Q: The target is a Bacillus restriction endonuclease, or possibly one domain of it: MNGRQFEEFLSCLYEFFGYKTEVTKGSGDFGADLILKDNNETIIVQAKRYSNKVSLQAVQEIVAAKKYYNANHAWVVTNNYFTAPARKLADANDVLLVDRDLLIKLSAQMNRQNNQQPTNLEQSSY

The starting binder is an antibody Fv: VH: QVQLQQPGAELVKPGASVKLSCKASGYTFTKYFIHWVKQRPGHGLEWIGEIYPGSGNTNYNEKIQKKATLTADKSSSTAFMQLSSLTSEDSAVYYCARLNLLSSKDVWGAGTTVTVSS VL: DILLTQSPAILSVSPGERVSFSCRASQSIDNFLHWYQQRTNGSPRLLIKYVYHKASGIPSRFSGSGSGTDFTLSINSVESEDIANYYCQQLYDKTYTFGSGTKLEIK

This is the structural model for those sequences.
């Protein structure tokens, strides 16, 4: 999955879960730092597509961005995993880390609404 | 703002069926799962199942006997749970909730108290 | 089957004390665990998601910790409004099992 495909996947995921997306005036590898909005709360998000685990530096960046934008929440999203120091820093700063395992679960939930065949009464889907 | 409205109580006879409603407002009904949760008096919470109103797709708790059938009506923004072949063990409060794996905010109905009594 | 065991069933504490609620899973569920509060005659309310992350509007006195099979919800200074039942919930598989619950009482 290339960088554009990853970014498009994430956009679909955010919309499925009911978030409105806005591109911030900033730069990232895939064209934006994002703001997600849900019922007057704001979430600053940075997505990292890496071949290696995401280090604590990504968490440091989003903590700064959360303060700068006065956001209610901060997320780092990756198709990979986070290092132990990254998880410790995120926990200390209330940063949600969305790693590959969580993305798989979110994607499965999104795909469940598309992949279910009509069921008879005796055989519930999934 | 975002609300799930449930009737307060239902009195039903053993062996009958009841259809519980959960009317959503303040958000796009078809874009969020609705979950149903049972709570018997003096007991904890038990997850019954979920429905995605946009497609009608459902997922039920496989560990419990299926008593529930979940449906949704897009035009009225209302989710339904039909409970069949009622016994005294079905006497409980039934909650509907808008939950999702990413949101920091859940929304719960006030619950419907179902009493199964001869 | 994933079972969540909460202990003790009842916690009795004085106002201002620190209290901890235990939730133990029958298998590893990674960090896929939420905590809920339910006051008497009230609906459940999300407190903590994914072990550590406070839901919107949750007071800073609430915190979560743990991983794998052993999880803890803490209140660092109990207030009278915290009288409630507390439930953990696993989101590791599609059964979304709730724990047995712990009731918090004020002495």
């Amino acid at each position: 999955m290339n960088g554009r495909q990853f970014e498009e996947f994430l956009s679909c995921l955010y919309e499925f879960f009911g978030y409105k997306t806005e591109v911030t005036k900033g730069s990232g590898d895939f064209g934006a730092d994002l703001i997600l909005k849900d019922n007057n709360e704001t979430i600053i998000v940075q997505a990292k597509r890496y071949s290696n685990k995401v280090s604590l530096q990504a968490v440091q960046e989003i903590v700064a961005a959360k303060k700068y934008y006065n956001a209610n929440h901060a997320w780092v999203v990756t198709n990979n995993y986070f290092t132990a120091p990254a998880r410790k820093l995120a926990d200390a700063n209330d940063v949600l880390l969305v790693d590959r395992d969580l993305l798989i679960k979110l994607s499965a939930q999104m795909n469940r609404q598309n992949n279910q065949q009509p069921t008879n009464l005796e055989q519930s889907s999934y | 703002q975002v609300q799930l409205q449930q009737p307060g109580a239902e009195l039903v006879k053993p062996g009958a069926s009841v259809k519980l409603s959960c009317k959503a407002s303040g958000y796009t009904f078809t874009k969020y799962f609705i979950h149903w949760v049972k709570q018997r008096p003096g007991h904890g919470l038990e997850w019954i199942g979920e429905i995605y109103p946009g497609s009608g797709n459902t997922n039920y708790n496989e560990k419990i006997q299926k008593k529930a059938t979940l449906t949704a009506d897009k035009s009225s923004s209302t989710a339904f749970m039909q409970l069949s072949s009622l016994t005294s063990e079905d006497s409980a409060v039934y909650y509907c909730a808008r939950l999702n794996l990413l949101s920091s905010k859940d929304v719960w109905g006030a619950g419907t108290t179902v009493t199964v009594s001869s | 089957d994933i079972l969540l065991t909460q202990s003790p069933a009842i916690l009795s504490v004085s106002p201002g004390e620190r209290v901890s609620f235990s939730c133990r899973a029958s298998q590893s569920i990674d960090n896929f665990l939420h905590w809920y509060q339910q006051r008497t005659n009230g609906s459940p309310r999300l407190l903590i998601k994914y072990v550590y992350h406070k839901a919107s509007g949750i007071p800073s006195r609430f915190s979560g910790s743990g991983s794998g099979t052993d999880f803890t919800l803490s209140i660092n200074s109990v207030e009278s409004e915290d009288i409630a039942n507390y439930y953990c919930q696993q989101l590791y598989d599609k059964t979304y099992t709730f724990g047995s619950g712990t009731k918090l009482e004020i002495k």

Where do they meet?

A: HC and LC denote the binder's heavy and light chains, each numbered sequentially. HC loops cover a hydrophobic patch formed by target Phe16, Phe17, Tyr19, Trp75 and Leu106, and reach target Gln109, Arg112 and Gln113. LC loops lie over target Asp91, Leu96, Asp101, Leu102 and Lys105. Every structure, gain, loss and tie here is computed rather than measured. Each candidate is compared with the parent, the best design so far.

Q: HC Ser104, in CDR-H3, grazes target His73. Does S104P make a better or a worse binder?

A: A better one, by prediction, so it becomes the parent. The proline ring rests against His73 and may stiffen the loop. Elsewhere, HC Glu50 loses its salt bridge to target Arg112, while LC Lys54 gains one to target Asp94.

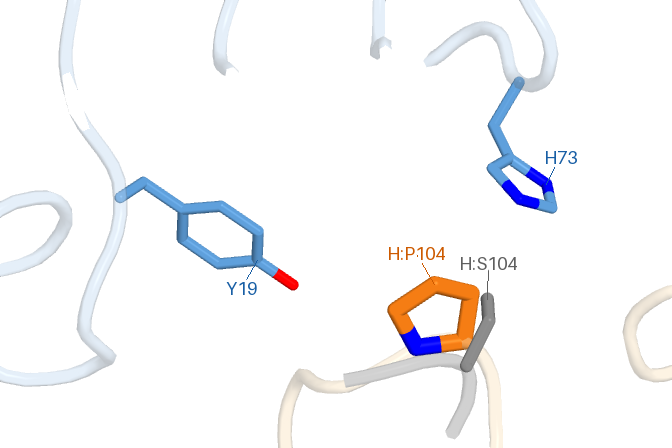
HC S104P near target Tyr19 and His73, with the old side chain gray, the new one orange and target residues blue. The close-ups each come from a single predicted structure, whose polar contacts are dashed; the text counts only contacts that most of the models share.

Q: LC Tyr50, in CDR-L2, lies against target Leu102. What would you expect from Y50I?

A: Expect much weaker binding; the parent stays. Isoleucine only skims target Asp101, Leu102 and Lys105, the pose shifts, and HC hydrogen bonds to target Asp38 and Gln113 disappear. A short, branched side chain probably cannot replace the broad ring.

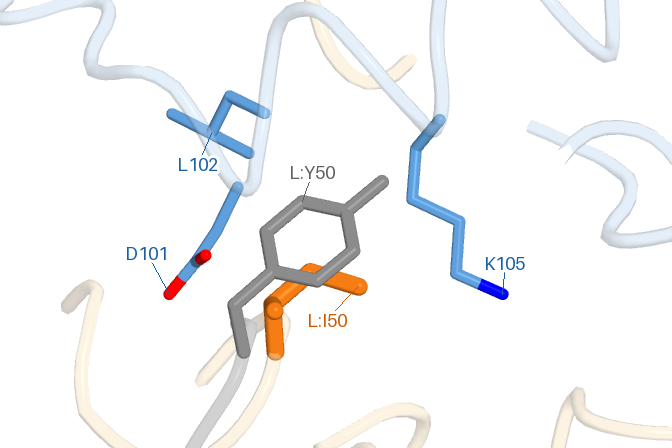
LC Y50I near target Asp101, Leu102 and Lys105, with the old binder laid onto the new pose.

Q: HC Gly26 hydrogen-bonds through its backbone to target Asn39, and HC Asn100 contacts target Phe17. Your call on G26A with N100H: keep, cut or indifferent?

A: Keep both; predicted binding improves greatly, giving a new parent. Ala26 retains the backbone bond. His100 hydrogen-bonds to the backbone of Phe17 and nestles against both Phe17 and target Tyr19, while HC Leu101 also reaches Phe17. A polar ring plausibly suits this aromatic patch, though neither swap appears alone.

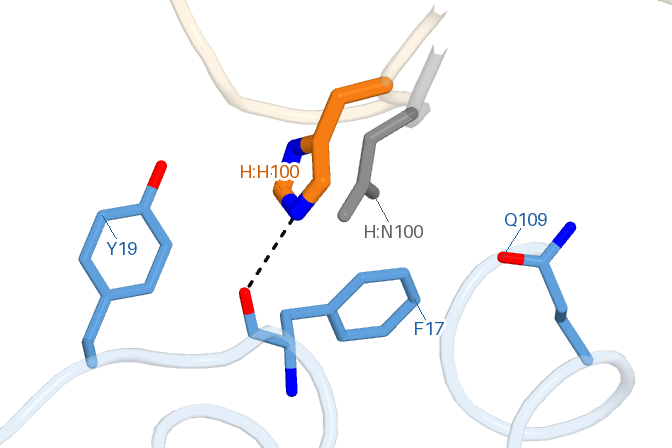
HC N100H with target Phe17, Tyr19 and Gln109.

Q: HC Phe33, in CDR-H1, sits against target Gln109 and Gln113. Does F33Y gain or lose affinity?

A: It loses predicted affinity and is dropped. Tyrosine adds a hydrogen bond to the backbone of Gln109, but the pose shifts. HC Tyr52 leaves target Phe16, and HC Ser55 and Asn57 lose their bonds to Gln113. Accommodating the hydroxyl seems to cost more than it returns.

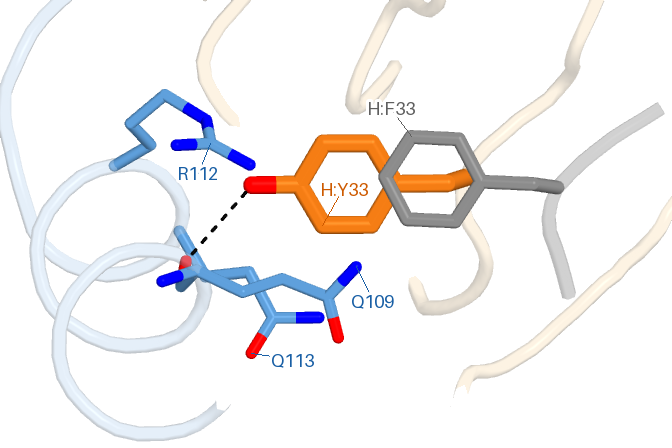
HC F33Y with target Gln109, Arg112 and Gln113.

Q: HC Lys31 hydrogen-bonds to the backbone of target Glu15, and LC Tyr50 touches target Leu102. Does HC K31T with LC Y50F impair binding?

A: Yes, severely in the prediction, so the parent stands. Thr31 loses that bond and only brushes target Phe16, Phe17 and Gly18, while Phe50 still meets Leu102. CDR-H3 loses contacts with target Phe17 and Tyr19. Threonine may be too short, but either swap could be responsible.

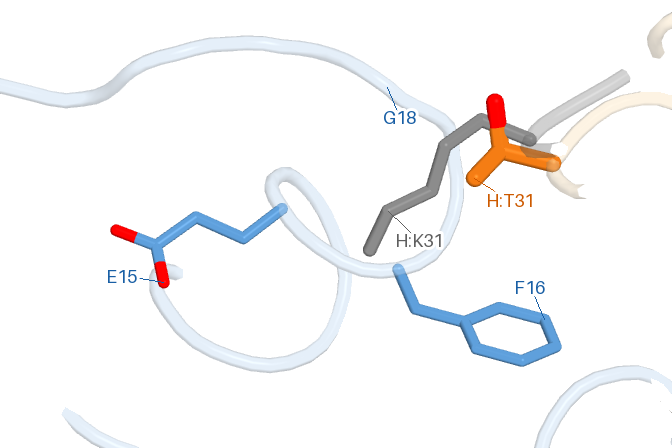
HC K31T with target Glu15, Phe16 and Gly18.

Q: HC Phe33 covers target Gln109 and Gln113, and HC Tyr52 covers target Phe16 and Gln113. Is the binder better or worse with F33G and Y52D?

A: Predicted to be far worse, and it is discarded. No reliable pose emerges, so new contacts cannot be described. Removing both rings presumably leaves a hollow and brings a charge near hydrophobic Phe16.

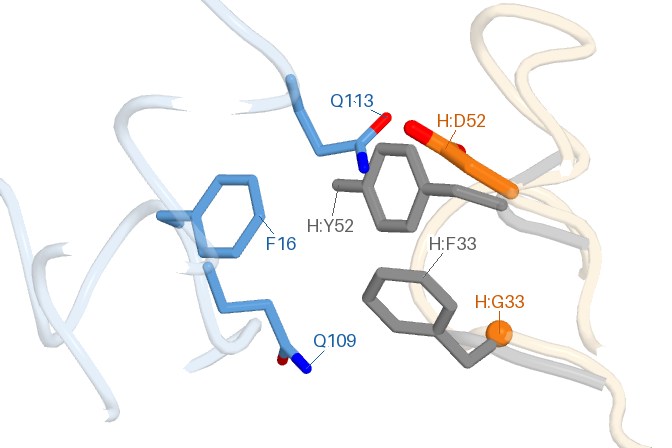
HC Y52D and F33G laid onto the earlier design's pose, near target Phe16, Gln109 and Gln113.

Q: HC Leu102 nestles among target Phe17, Tyr19, Trp75 and Leu106, while LC Tyr50 meets the target's own Leu102. What would you expect from HC L102S with LC Y50L?

A: Expect far weaker binding; neither swap carries forward. The binder's placement becomes uncertain. Small, polar serine probably fills that hydrophobic pocket poorly, but the simultaneous loss of the LC ring prevents assigning blame.

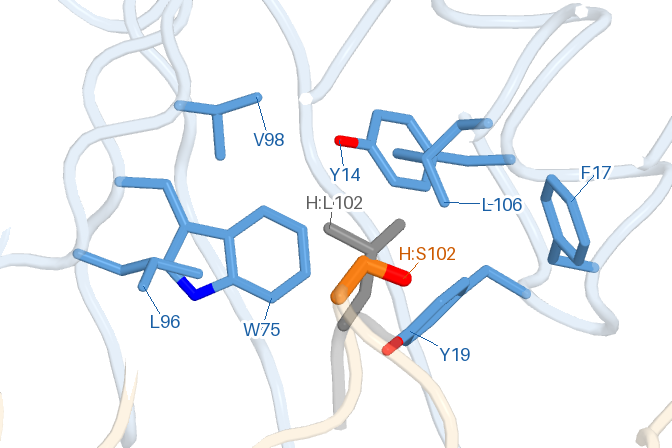
HC L102S among target residues including Phe17, Tyr19, Trp75 and Leu106.

Q: LC Tyr96, in CDR-L3, lightly touches target Gln109, and LC Tyr50 rests on target Leu102. Y50F with Y96S: keep, cut or indifferent?

A: Cut; predicted binding worsens sharply. Phe50 holds on to Leu102, Ser96 makes no lasting target contact, and CDR-H3 again loses contacts with target Phe17 and Tyr19. Both Y50F candidates fare badly, which hints that the hydroxyl matters, though the contacts do not show why and each carries another swap.

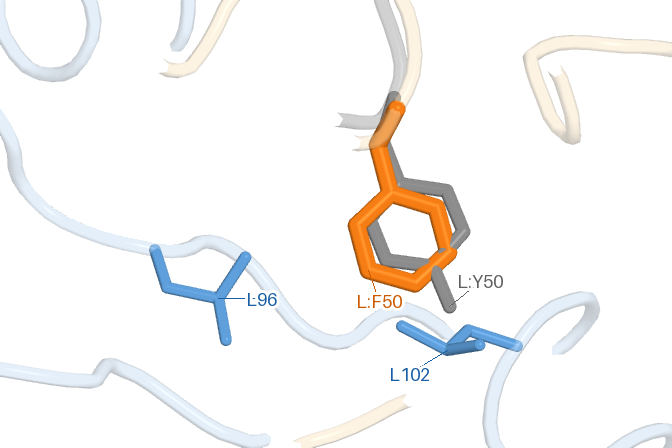
LC Y50F with target Leu96 and Leu102.

Q: LC Lys54, in CDR-L2, forms a salt bridge with target Asp94. Does K54R gain or lose affinity?

A: It loses a great deal of predicted affinity, so lysine stays. Arginine keeps the salt bridge, yet HC contacts with target Phe17, Tyr19 and Gln113 are lost. The local contacts do not explain this; conserving charge is no guarantee.

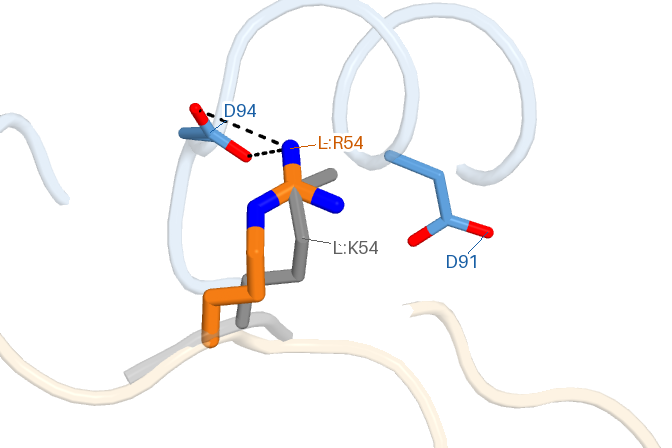
LC K54R with target Asp91 and Asp94.

Q: LC Phe32, in CDR-L1, spans target Asp101, Leu102 and Lys105, and LC Tyr50 shares Leu102. Does F32M with Y50A impair binding?

A: Yes, the predicted damage is large, and the parent remains. No dependable pose is found. Taking both rings away probably leaves Leu102 poorly covered, although the swaps' separate effects are unknown.

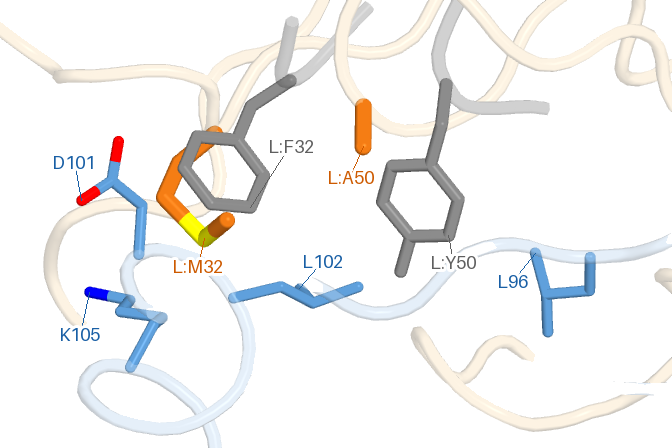
LC F32M and Y50A with target Leu96, Asp101, Leu102 and Lys105.

Q: LC Asp30 sits near the like-charged target Asp101, and LC Leu91 hydrogen-bonds through its backbone to target Lys105. Do D30K and L91I make a better or a worse binder?

A: A better one, as modelled, and this is the new parent. Lys30 lies against Asp101 and forms a salt bridge. Ile91 keeps the backbone bond and adds close contact with Lys105, though LC Tyr92 loses its bond there and HC Pro104 leaves target His73. Turning repulsion into attraction is an appealing explanation, but Ile91 may contribute too.

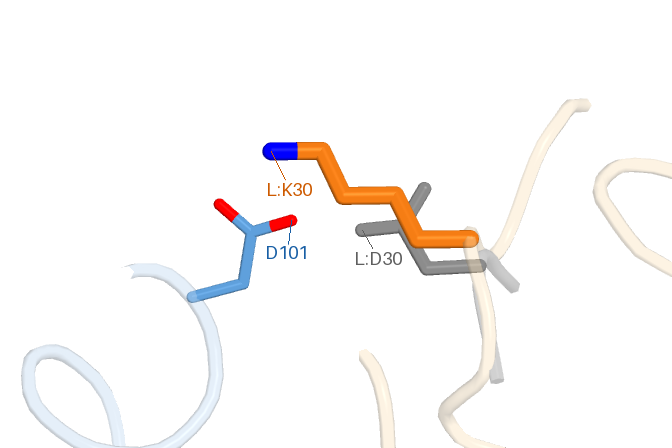
LC D30K with target Asp101.

Q: LC Asn31, in CDR-L1, just reaches target Arg87. What would you expect from N31H?

A: Expect roughly unchanged binding, so the parent is retained. Histidine gains a hydrogen bond to target Asp99, which perhaps only replaces bonds to water.

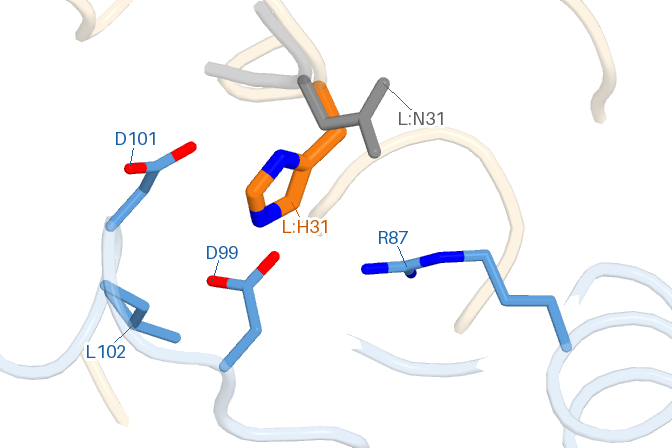
LC N31H with target Arg87, Asp99, Asp101 and Leu102.

Q: LC Tyr96 now grazes target Lys105 and Gln109. Y96T: keep, cut or indifferent?

A: Indifferent; predicted binding is flat, and tyrosine stays. Threonine has no persistent target contact, so the ring seems to add little. That casts more suspicion on Y50F in its pairing with Y96S, although serine and that earlier parent are different cases.

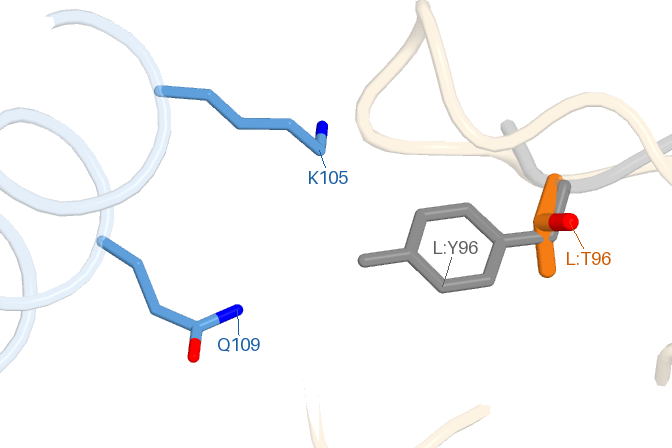
LC Y96T with target Lys105 and Gln109.

Q: Back at LC Asn31, with its faint contact to target Arg87, does N31S gain or lose affinity?

A: Neither, by prediction, and the parent is unchanged. Serine makes no regular contact with the target. With larger and smaller residues both tolerated, this position looks peripheral.

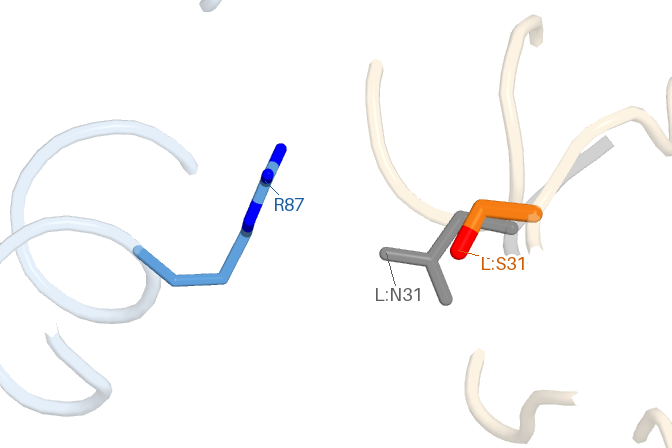
LC N31S with target Arg87.

Q: HC Phe33 lies on target Gln109 and Gln113, and HC Leu101 touches target Phe17, Lys105, Leu106 and Gln109. Does F33Y with L101V impair binding?

A: Yes, predicted binding falls steeply, and the candidate is dropped. Tyr33 hydrogen-bonds to target Arg112 and Gln113, but Val101 only grazes Leu106. F33Y alone was already unfavorable in an earlier parent, and valine's shorter reach probably adds to the loss.

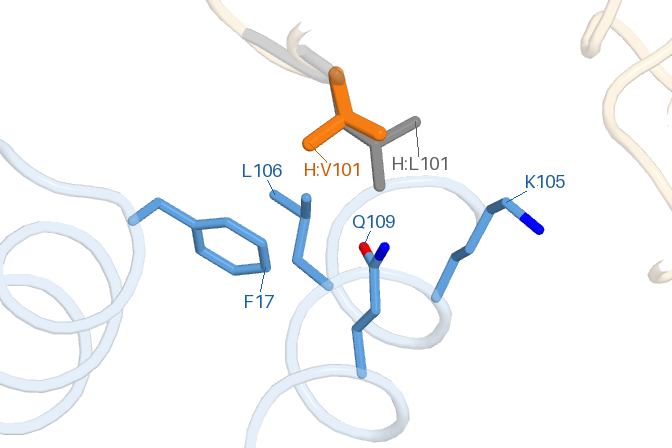
HC L101V with target Phe17, Lys105, Leu106 and Gln109.

Q: LC Phe32 contacts target Asp101, Leu102 and Lys105, while LC Tyr96 skims target Lys105 and Gln109. Is the binder better or worse with F32L and Y96F?

A: Neither; predicted binding is comparable, so the parent stays. Leu32 keeps only Leu102, and Phe96 retains the light contacts. LC Lys30 loses its salt bridge, but HC Phe33 reaches target Phe16, LC Asp93 bonds through its backbone to Lys105, and LC Lys94 no longer sits near the like-charged target Arg112. These changes may offset one another.

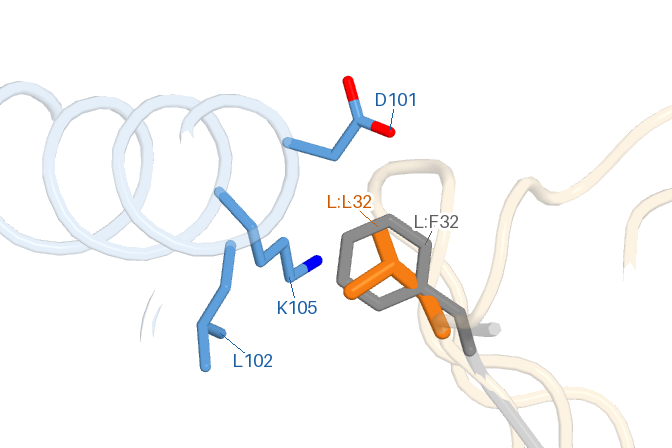
LC F32L with target Asp101, Leu102 and Lys105.

Q: Which design is best overall?

A: The one carrying HC G26A, N100H and S104P with LC D30K and L91I. It is predicted to bind far better than the start, with a confidently modelled interface: VH: QVQLQQPGAELVKPGASVKLSCKASAYTFTKYFIHWVKQRPGHGLEWIGEIYPGSGNTNYNEKIQKKATLTADKSSSTAFMQLSSLTSEDSAVYYCARLHLLSPKDVWGAGTTVTVSS VL: DILLTQSPAILSVSPGERVSFSCRASQSIKNFLHWYQQRTNGSPRLLIKYVYHKASGIPSRFSGSGSGTDFTLSINSVESEDIANYYCQQIYDKTYTFGSGTKLEIK

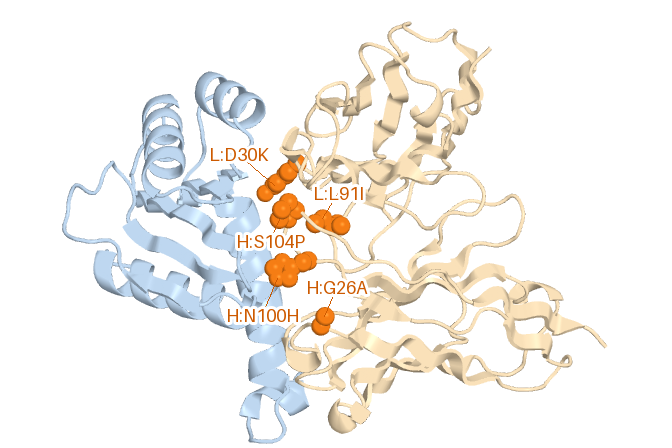
The whole final complex, with the target pale blue, the binder pale orange and side chains that differ from the start as orange spheres.

Q: What does this target want from a binder?

A: The predictions favor a well-filled hydrophobic patch around target Phe17, Tyr19, Trp75 and Leu106, with leucines at HC 101 and 102 and histidine at HC 100 combining ring contact with a hydrogen bond. Proline suits HC 104. They favor HC Phe33 and Tyr52 over target Gln109, Gln113 and Phe16, supported by HC Ser55 and Asn57 bonding to Gln113 and HC Lys31 reaching the backbone of target Glu15.

On the other chain, they favor LC Tyr50 and a sizeable hydrophobic residue at LC 32 against target Leu102, lysine at LC 54, and LC Lys30 together with Ile91 facing target Asp101 and Lys105. LC 31 and 96 appear tolerant. Several of these preferences rest on paired swaps.

The predictions argue against replacing LC Tyr50, shrinking the central HC side chains, or using arginine at LC 54. They also disfavor tyrosine at HC 33, where an added hydrogen bond comes at the expense of the surrounding fit.